# Fitting a minibinder to a secreted Xanthomonadaceae protein

The surface this binder covers is a patchwork of helix, several strands and the loops beside them. It belongs to a secreted protein from Xanthomonadaceae, of which the sequence here may be a single domain, and it mixes aromatic and aliphatic side chains with glycines and polar groups.

Target sequence: MLTNRLGWISGCGLALALSACGSEAAPEKEDAVKAVERFYTEQGRQATSQRTWRFEVKDASGLEIDCTKLPNGDQDCRVSGNIQGLGSIGGQPTTPKTKEMRLKMTMKFRPASEGWELVDATDNGTSAG

Starting minibinder, 64 residues: GLKPFEIIRLPYTKEIEKLKLETKEDIIKFLEKFIIFLNEEIVKYAKVKIDKEKKIIEIHLYEN

This is the structural model for those sequences.
């Protein structure tokens, strides 16, 4: 009765579940972190002309993302909450400690072959300090 | 001479017009709104220059 054949059927079901898993359902915290890093890295590079400027999220435990799916498959997301961030130039931090930020952003994500592509982002009053 | 070690150019918006950018501390906090984090100890003083035609605010930073 408890044969390997029943185990194989369960295995196939798990594989199908993985292929249809939440990576397609909505952007998650990890997608928001990458988008925040990209957004402030590009903003700092443009503002300072420092090509090696980078912004990193060092603690995202307080980050929240809330998305609404659009008819075309894009996702409009609100990204909020407290994070710890760090800026650097050429790999050297520009401050001795990470900085607490309170995110207040909206982001548009589009489905891509490897997750979600950031299409647009707006800072609606993010604060730091 | 009196050359800044860095000039930071940001959009000059209506929300920024309301800010008082008088002290070095004010300017460091302003840059934090754009997530440009600087160690205050390397900045001796800063000057603000506004180009209303291009809608750009420039922060000129001078070192010790």
């Amino acid at each position: 009765m408890l044969t390997n054949r029943l185990g194989w059927i369960s295995g196939c079901g798990l594989a199908l579940a993985l292929s249809a898993c939440g990576s397609e359902a909505a952007p998650e915290k990890e997608d928001a972190v990458k988008a925040v890093e990209r957004f402030y890295t590009e903003q700092g590079r443009q503002a300072t002309s420092q090509r090696t400027w980078r912004f990193e999220v060092k603690d995202a435990s307080g980050l929240e993302i809330d998305c609404t799916k659009l008819p075309n498959g894009d996702q409009d997301c609100r990204v909020s909450g407290n994070i710890q961030g760090l800026g650097s130039i050429g790999g050297q931090p520009t401050t001795p400690k990470t900085k607490e930020m309170r995110l207040k952003m909206t982001m548009k994500f589009r489905p891509a072959s490897e997750g979600w592509e950031l299409v647009d982002a707006t800072d609606n009053g993010t604060s730091a300090g | 001479g009196l050359k800044p070690f860095e000039i930071i150019r940001l959009p000059y918006t209506k929300e920024i017009e309301k800010l008082k950018l008088e002290t070095k501390e004010d300017i460091i906090k302003f840059l934090e709104k754009f997530i440009i984090f600087l160690n205050e100890e390397i900045v001796k003083y800063a000057k603000v220059k506004i180009d209303k035609e291009k809608k750009i605010i420039e922060i000129h930073l001078y070192e010790n």

Nothing here has been measured at the bench: the structures and all effects on binding are a model's predictions. Each step makes one or more swaps in the parent, the best design so far, and is judged against it.

## Step 1: I35->G

Swapping the binder's I35 for glycine gives a predicted loss. The change strips a branched hydrophobic side chain from a loop and frees the backbone. Neither the starting design nor the variant can be placed reliably on the target, so no particular contact can be blamed.

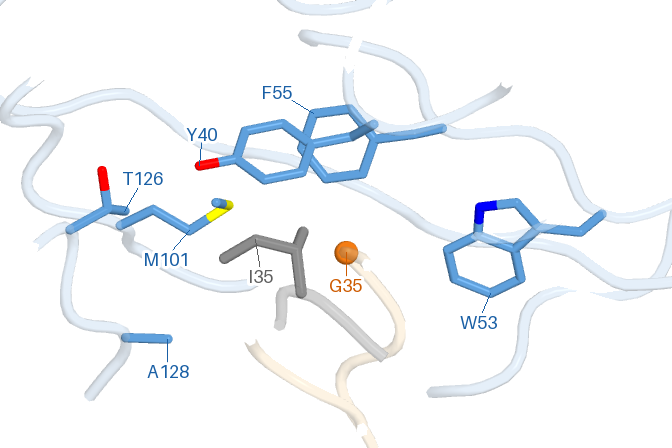
The I35->G swap near target Y40, W53, F55 and M101, with the old side chain in gray, the new residue in orange and the target's residues in blue. Dashes in these pictures mark polar contacts in a single prediction; the discussion ignores those that don't recur across predictions.

## Step 2: I35->G + F37->K

The pair I35->G + F37->K also comes out as a predicted loss. The same binder loop gives up two hydrophobic side chains and acquires a positive charge. Its position on the target stays uncertain, and the effects of the two swaps can't be separated here.

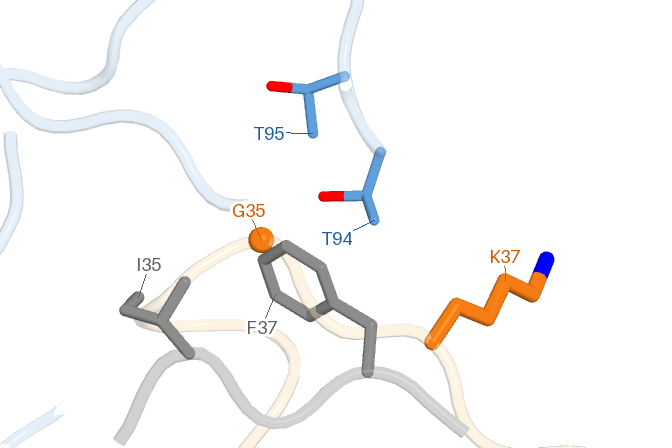
I35->G + F37->K, with the old binder laid onto the new pose, beside target T94 and T95.

## Step 3: F37->E

With F37->E, the model predicts a loss. Glutamate puts a carboxylate, which is costly to bury, where the loop had an aromatic ring. With no dependable picture of the complex, that is only a chemical guess at the cause.

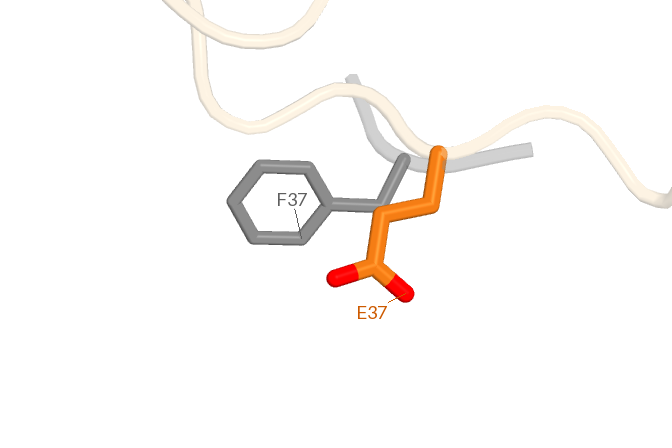
F37->E, with the old binder laid onto the new pose and no target residue close enough to draw.

## Step 4: F37->K

On its own, F37->K brings a predicted loss. Docking is again unresolved, but both signs of charge have now fared worse than phenylalanine, which suggests that the trouble lies in removing the ring.

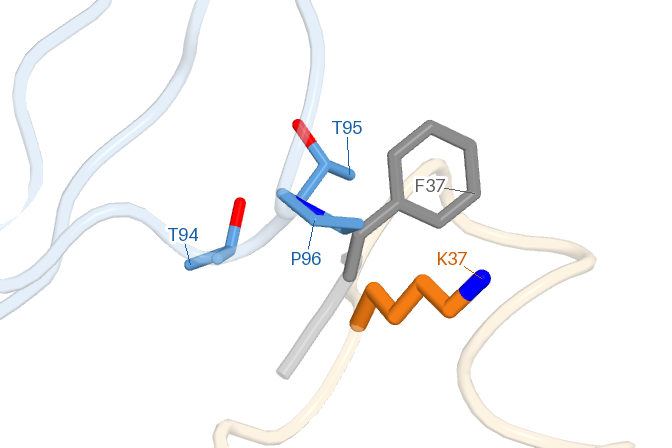
F37->K, with the old binder laid onto the new pose, beside target T94, T95 and P96.

## Step 5: F37->N

The F37->N swap is another predicted loss. Asparagine is polar but neutral, so charge can't be the whole problem at this position. There are still no trustworthy contacts to inspect.

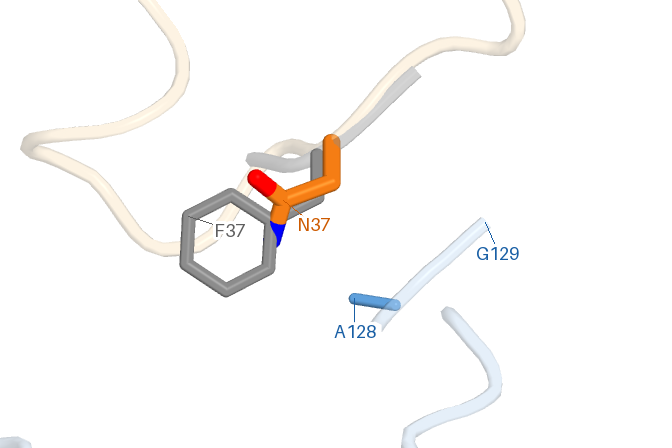
F37->N, with the old binder laid onto the new pose, beside target A128 and G129.

## Step 6: F37->I

Making the swap F37->I leads to a predicted loss as well. Isoleucine keeps the position hydrophobic, but it is smaller and branches close to the backbone. I would infer that the size or flatness of phenylalanine matters, though this variant has no settled placement either. The starting design remains the parent.

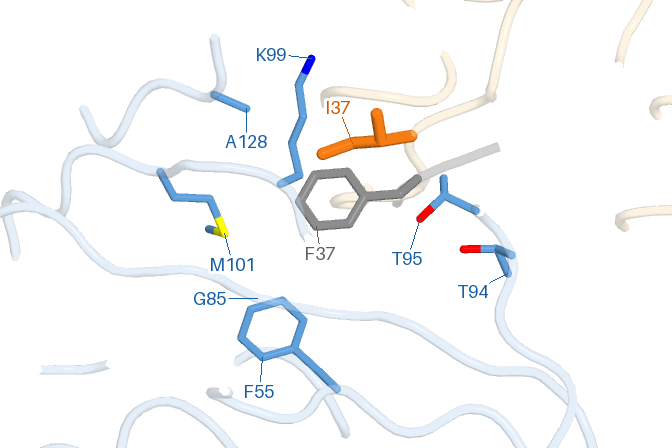
F37->I among target F55, G85, T94, K99, M101 and A128.

## Step 7: F30->Y

In the binder's second helix, F30->Y yields a predicted gain. The swap adds only a hydroxyl to the ring, yet the binder can now be placed on the target. Y30 itself makes no lasting contact there, so the contacts don't explain the gain. An effect on how the helix sits within the binder is one possibility. Y30 is carried forward.

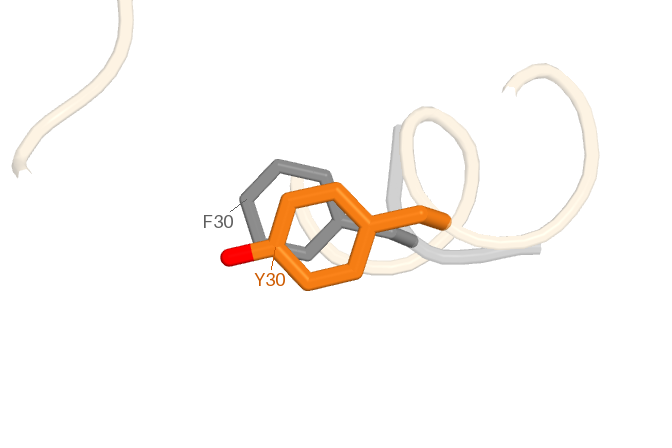
F30->Y, with no target residue close enough to draw.

## Step 8: E6->L

E6->L, in the binder's first strand, produces a large predicted gain. In the parent, E6 hydrogen-bonds to target S49 and Q50, including the backbone of S49. Leucine gives up those bonds and lies against target Q50 and I89.

Hydrogen bonds at a protein surface often earn little, because water satisfies the same groups in the unbound state, and a carboxylate pays heavily to shed that water. Leucine probably avoids this cost while covering the nonpolar side chain of I89 and the methylenes of Q50. The parent now carries L6 and Y30.

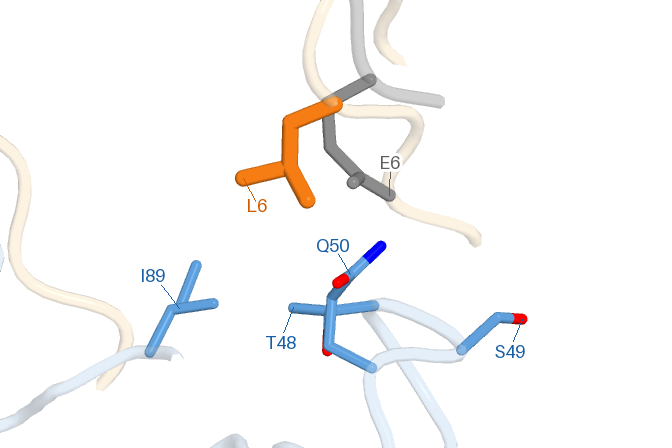
E6->L beside target T48, S49, Q50 and I89.

## Step 9: E32->K + F37->K

Together, E32->K + F37->K cause a large predicted loss. In the parent, E32 on the second helix forms a salt bridge with target K99. Binder F37 rests against target K99, M101 and A128, and its backbone hydrogen-bonds to target T94.

With both lysines in place, the binder no longer docks convincingly. Repulsion from K99 and the loss of ring packing are both plausible causes, and this step can't apportion the damage.

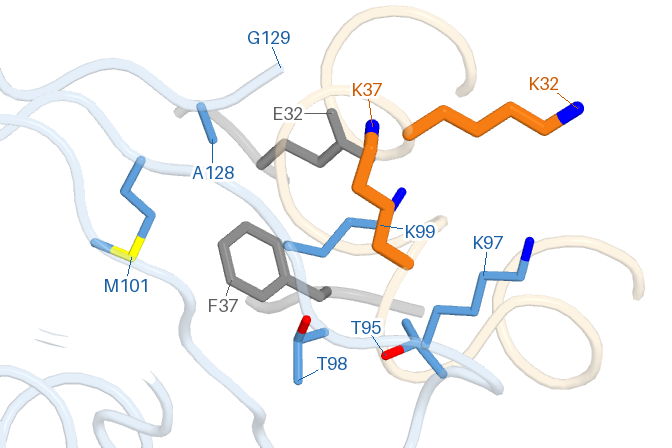
E32->K + F37->K, with the variant laid onto the earlier design's pose, near target K97, K99, M101 and A128.

## Step 10: I35->G

Tried on the parent carrying L6 and Y30, I35->G gives a large predicted loss. Binder I35 sits against target Y40, F55 and M101, a hydrophobic cluster well suited to an aliphatic side chain, and the glycine variant has no well-defined binding position. Lost packing or a looser loop may be responsible, though that reading applies only to this particular sequence.

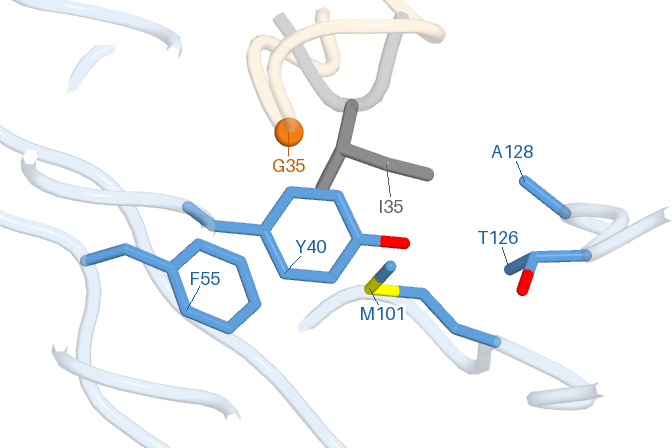
I35->G beside target Y40, F55, M101, T126 and A128.

## Step 11: N39->T

For N39->T, further along the binder loop, the prediction is a large loss. N39 makes a backbone-to-backbone hydrogen bond with target T94 and leans on target P96, whereas the threonine variant can't be located with any certainty.

Threonine has the same backbone groups, but a side chain influences which shapes the backbone can take. Asparagine readily adopts turn geometries that are awkward for a beta-branched residue, so the swap may pull the loop out of register with T94.

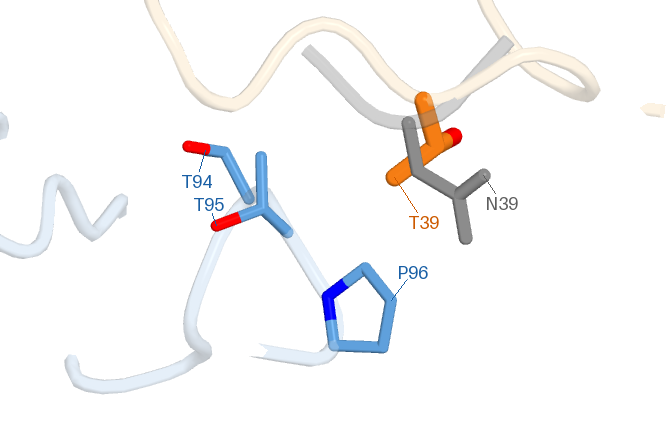
N39->T, with the variant laid onto the earlier design's pose, beside target T94, T95 and P96.

## Step 12: L10->S

Replacing the binder's L10 with serine results in a large predicted loss. This first-strand leucine only grazes target A47, yet without it the docking becomes unreliable. So light a contact hardly explains the outcome. Leucine may also support the binder's own fold in a way that a small polar residue cannot.

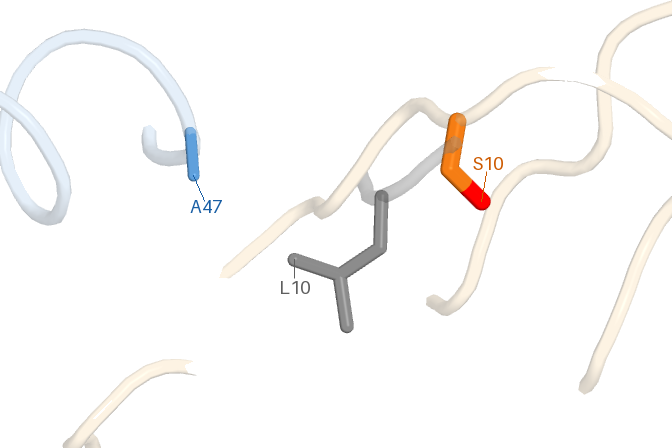
L10->S beside target A47.

## Step 13: F37->T

F37->T registers as a large predicted loss. Here the variant stays docked, so we can see what goes missing. T37 keeps the backbone hydrogen bond to target T94 and still touches K99, but it no longer reaches M101 or A128. The backbone bond is apparently not enough, and the broad nonpolar face of the ring is the likely difference.

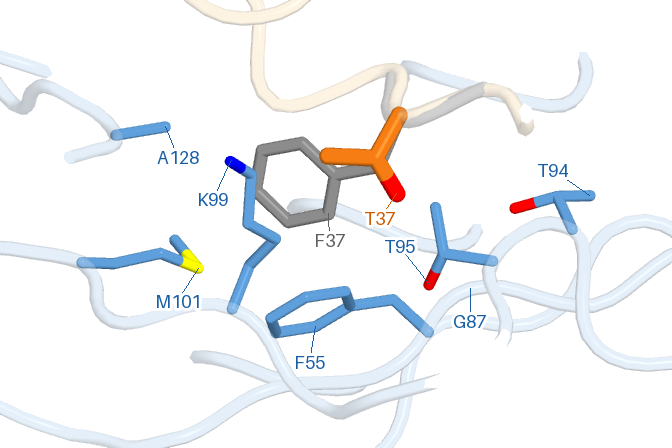
F37->T among target F55, G87, T94, K99, M101 and A128.

## Step 14: F37->K

On the current parent, F37->K alone incurs a large predicted loss. The ring that lay against target K99, M101 and A128 is gone, and the model can no longer settle on a complex. A positive charge beside K99 probably compounds the missing packing. Since this swap is so damaging by itself, step 9 tells us little about the value of the binder's E32.

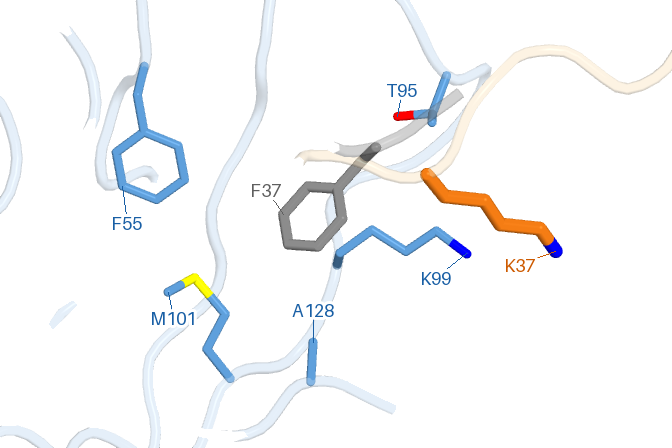
F37->K, with the variant laid onto the earlier design's pose, near target F55, T95, K99, M101 and A128.

## Step 15: G1->M + I35->G

The combination G1->M + I35->G gives a predicted gain. At the binder's N terminus, neither glycine nor methionine holds a steady contact with the target. G35 only brushes target Y40, W53, F55 and M101, where I35 had been seated against Y40, F55 and M101.

The rest of the interface shifts. Binder L10 now presses against target A47, binder F34 against target Q43, and binder F37 against target F55. In exchange, binder I8 lets go of target T48, and F37 leaves target A128. Glycine may give the loop the room and flexibility to bring the F37 ring onto F55.

Yet I35->G alone is a large predicted loss on this same parent in step 10. M1 therefore makes the difference when G35 is present, for reasons its contacts don't reveal. G1->M is never tried alone, so we can't say whether G35 helps or is merely tolerated. Both swaps are carried forward.

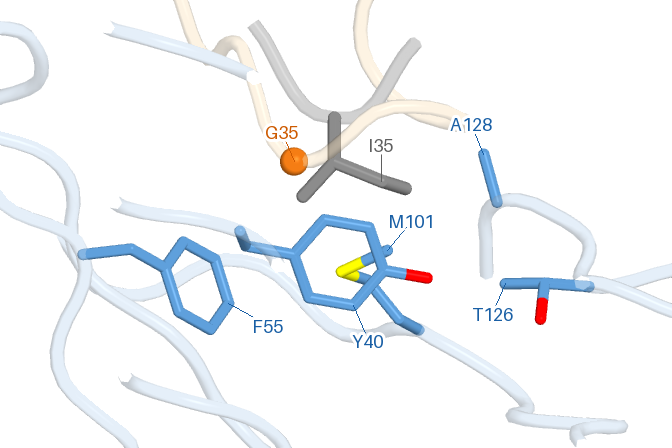
The I35->G swap of this step, beside target Y40, F55, M101, T126 and A128.

## Step 16: I16->L

Within the binder's first helix, I16->L comes out as a predicted loss. Neither side chain engages the target in any sustained way. Elsewhere, binder I8 regains target T48 and binder L38 meets target T94, while binder N39 slips off target P96. Moving the side-chain branch may alter the binder's internal packing and nudge the interface, but these exchanges give no clear cause. I16 stays.

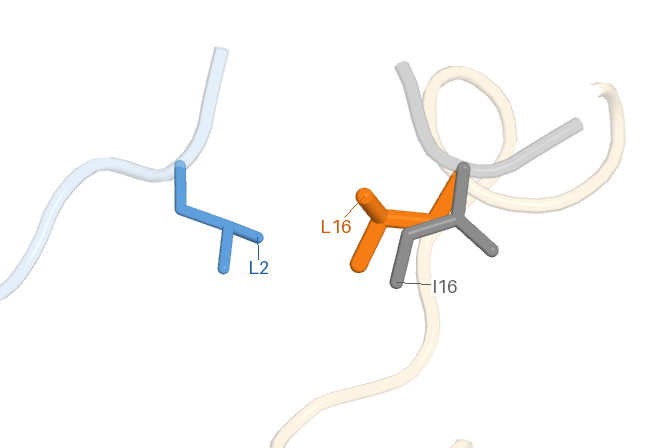
I16->L, with target L2 drawn.

## The design with G1->M + E6->L + F30->Y + I35->G

The best design overall is the one from step 15. It shows a large predicted gain over the start, and its interface is modelled with confidence.

Final sequence: MLKPFLIIRLPYTKEIEKLKLETKEDIIKYLEKFGIFLNEEIVKYAKVKIDKEKKIIEIHLYEN

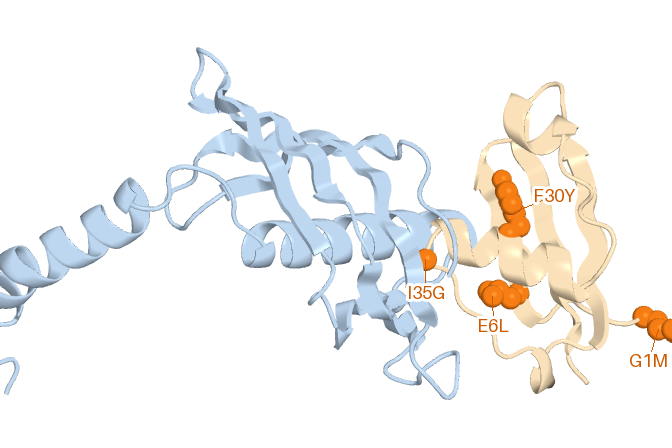
The whole final complex, with the target in pale blue, the binder in pale orange and the side chains that differ from the start as orange spheres.

## What this target wants from a binder

The predictions favor an interface built from two parts of the binder. One is the first strand, where L6 lies against target Q50, I8 and L10 cover target A47, and the backbone of R9 hydrogen-bonds to that of A47. Nonpolar side chains suit this strand: leucine is strongly preferred to glutamate at position 6 and to serine at position 10.

The other is the second helix and the loop after it. Binder E32 pairs with target K99, although its contribution is never isolated. Binder F34 meets target Q43 through packing and a backbone hydrogen bond, and binder I36 rests on target W53. The most thoroughly tested preference is for phenylalanine at binder position 37, which spans target F55, G85, L86, K99 and M101 while its backbone bonds to T94. At binder position 39 the predictions favor asparagine, with its backbone also bonded to target T94 and a contact with P96.

The swaps to avoid, on these predictions, are charged, polar or smaller aliphatic residues at binder position 37, threonine at 39, serine at 10 and leucine at 16. Away from the interface the model favors Y30, and it accepts G35 only in the design that also has M1, so those last two are best kept as a pair.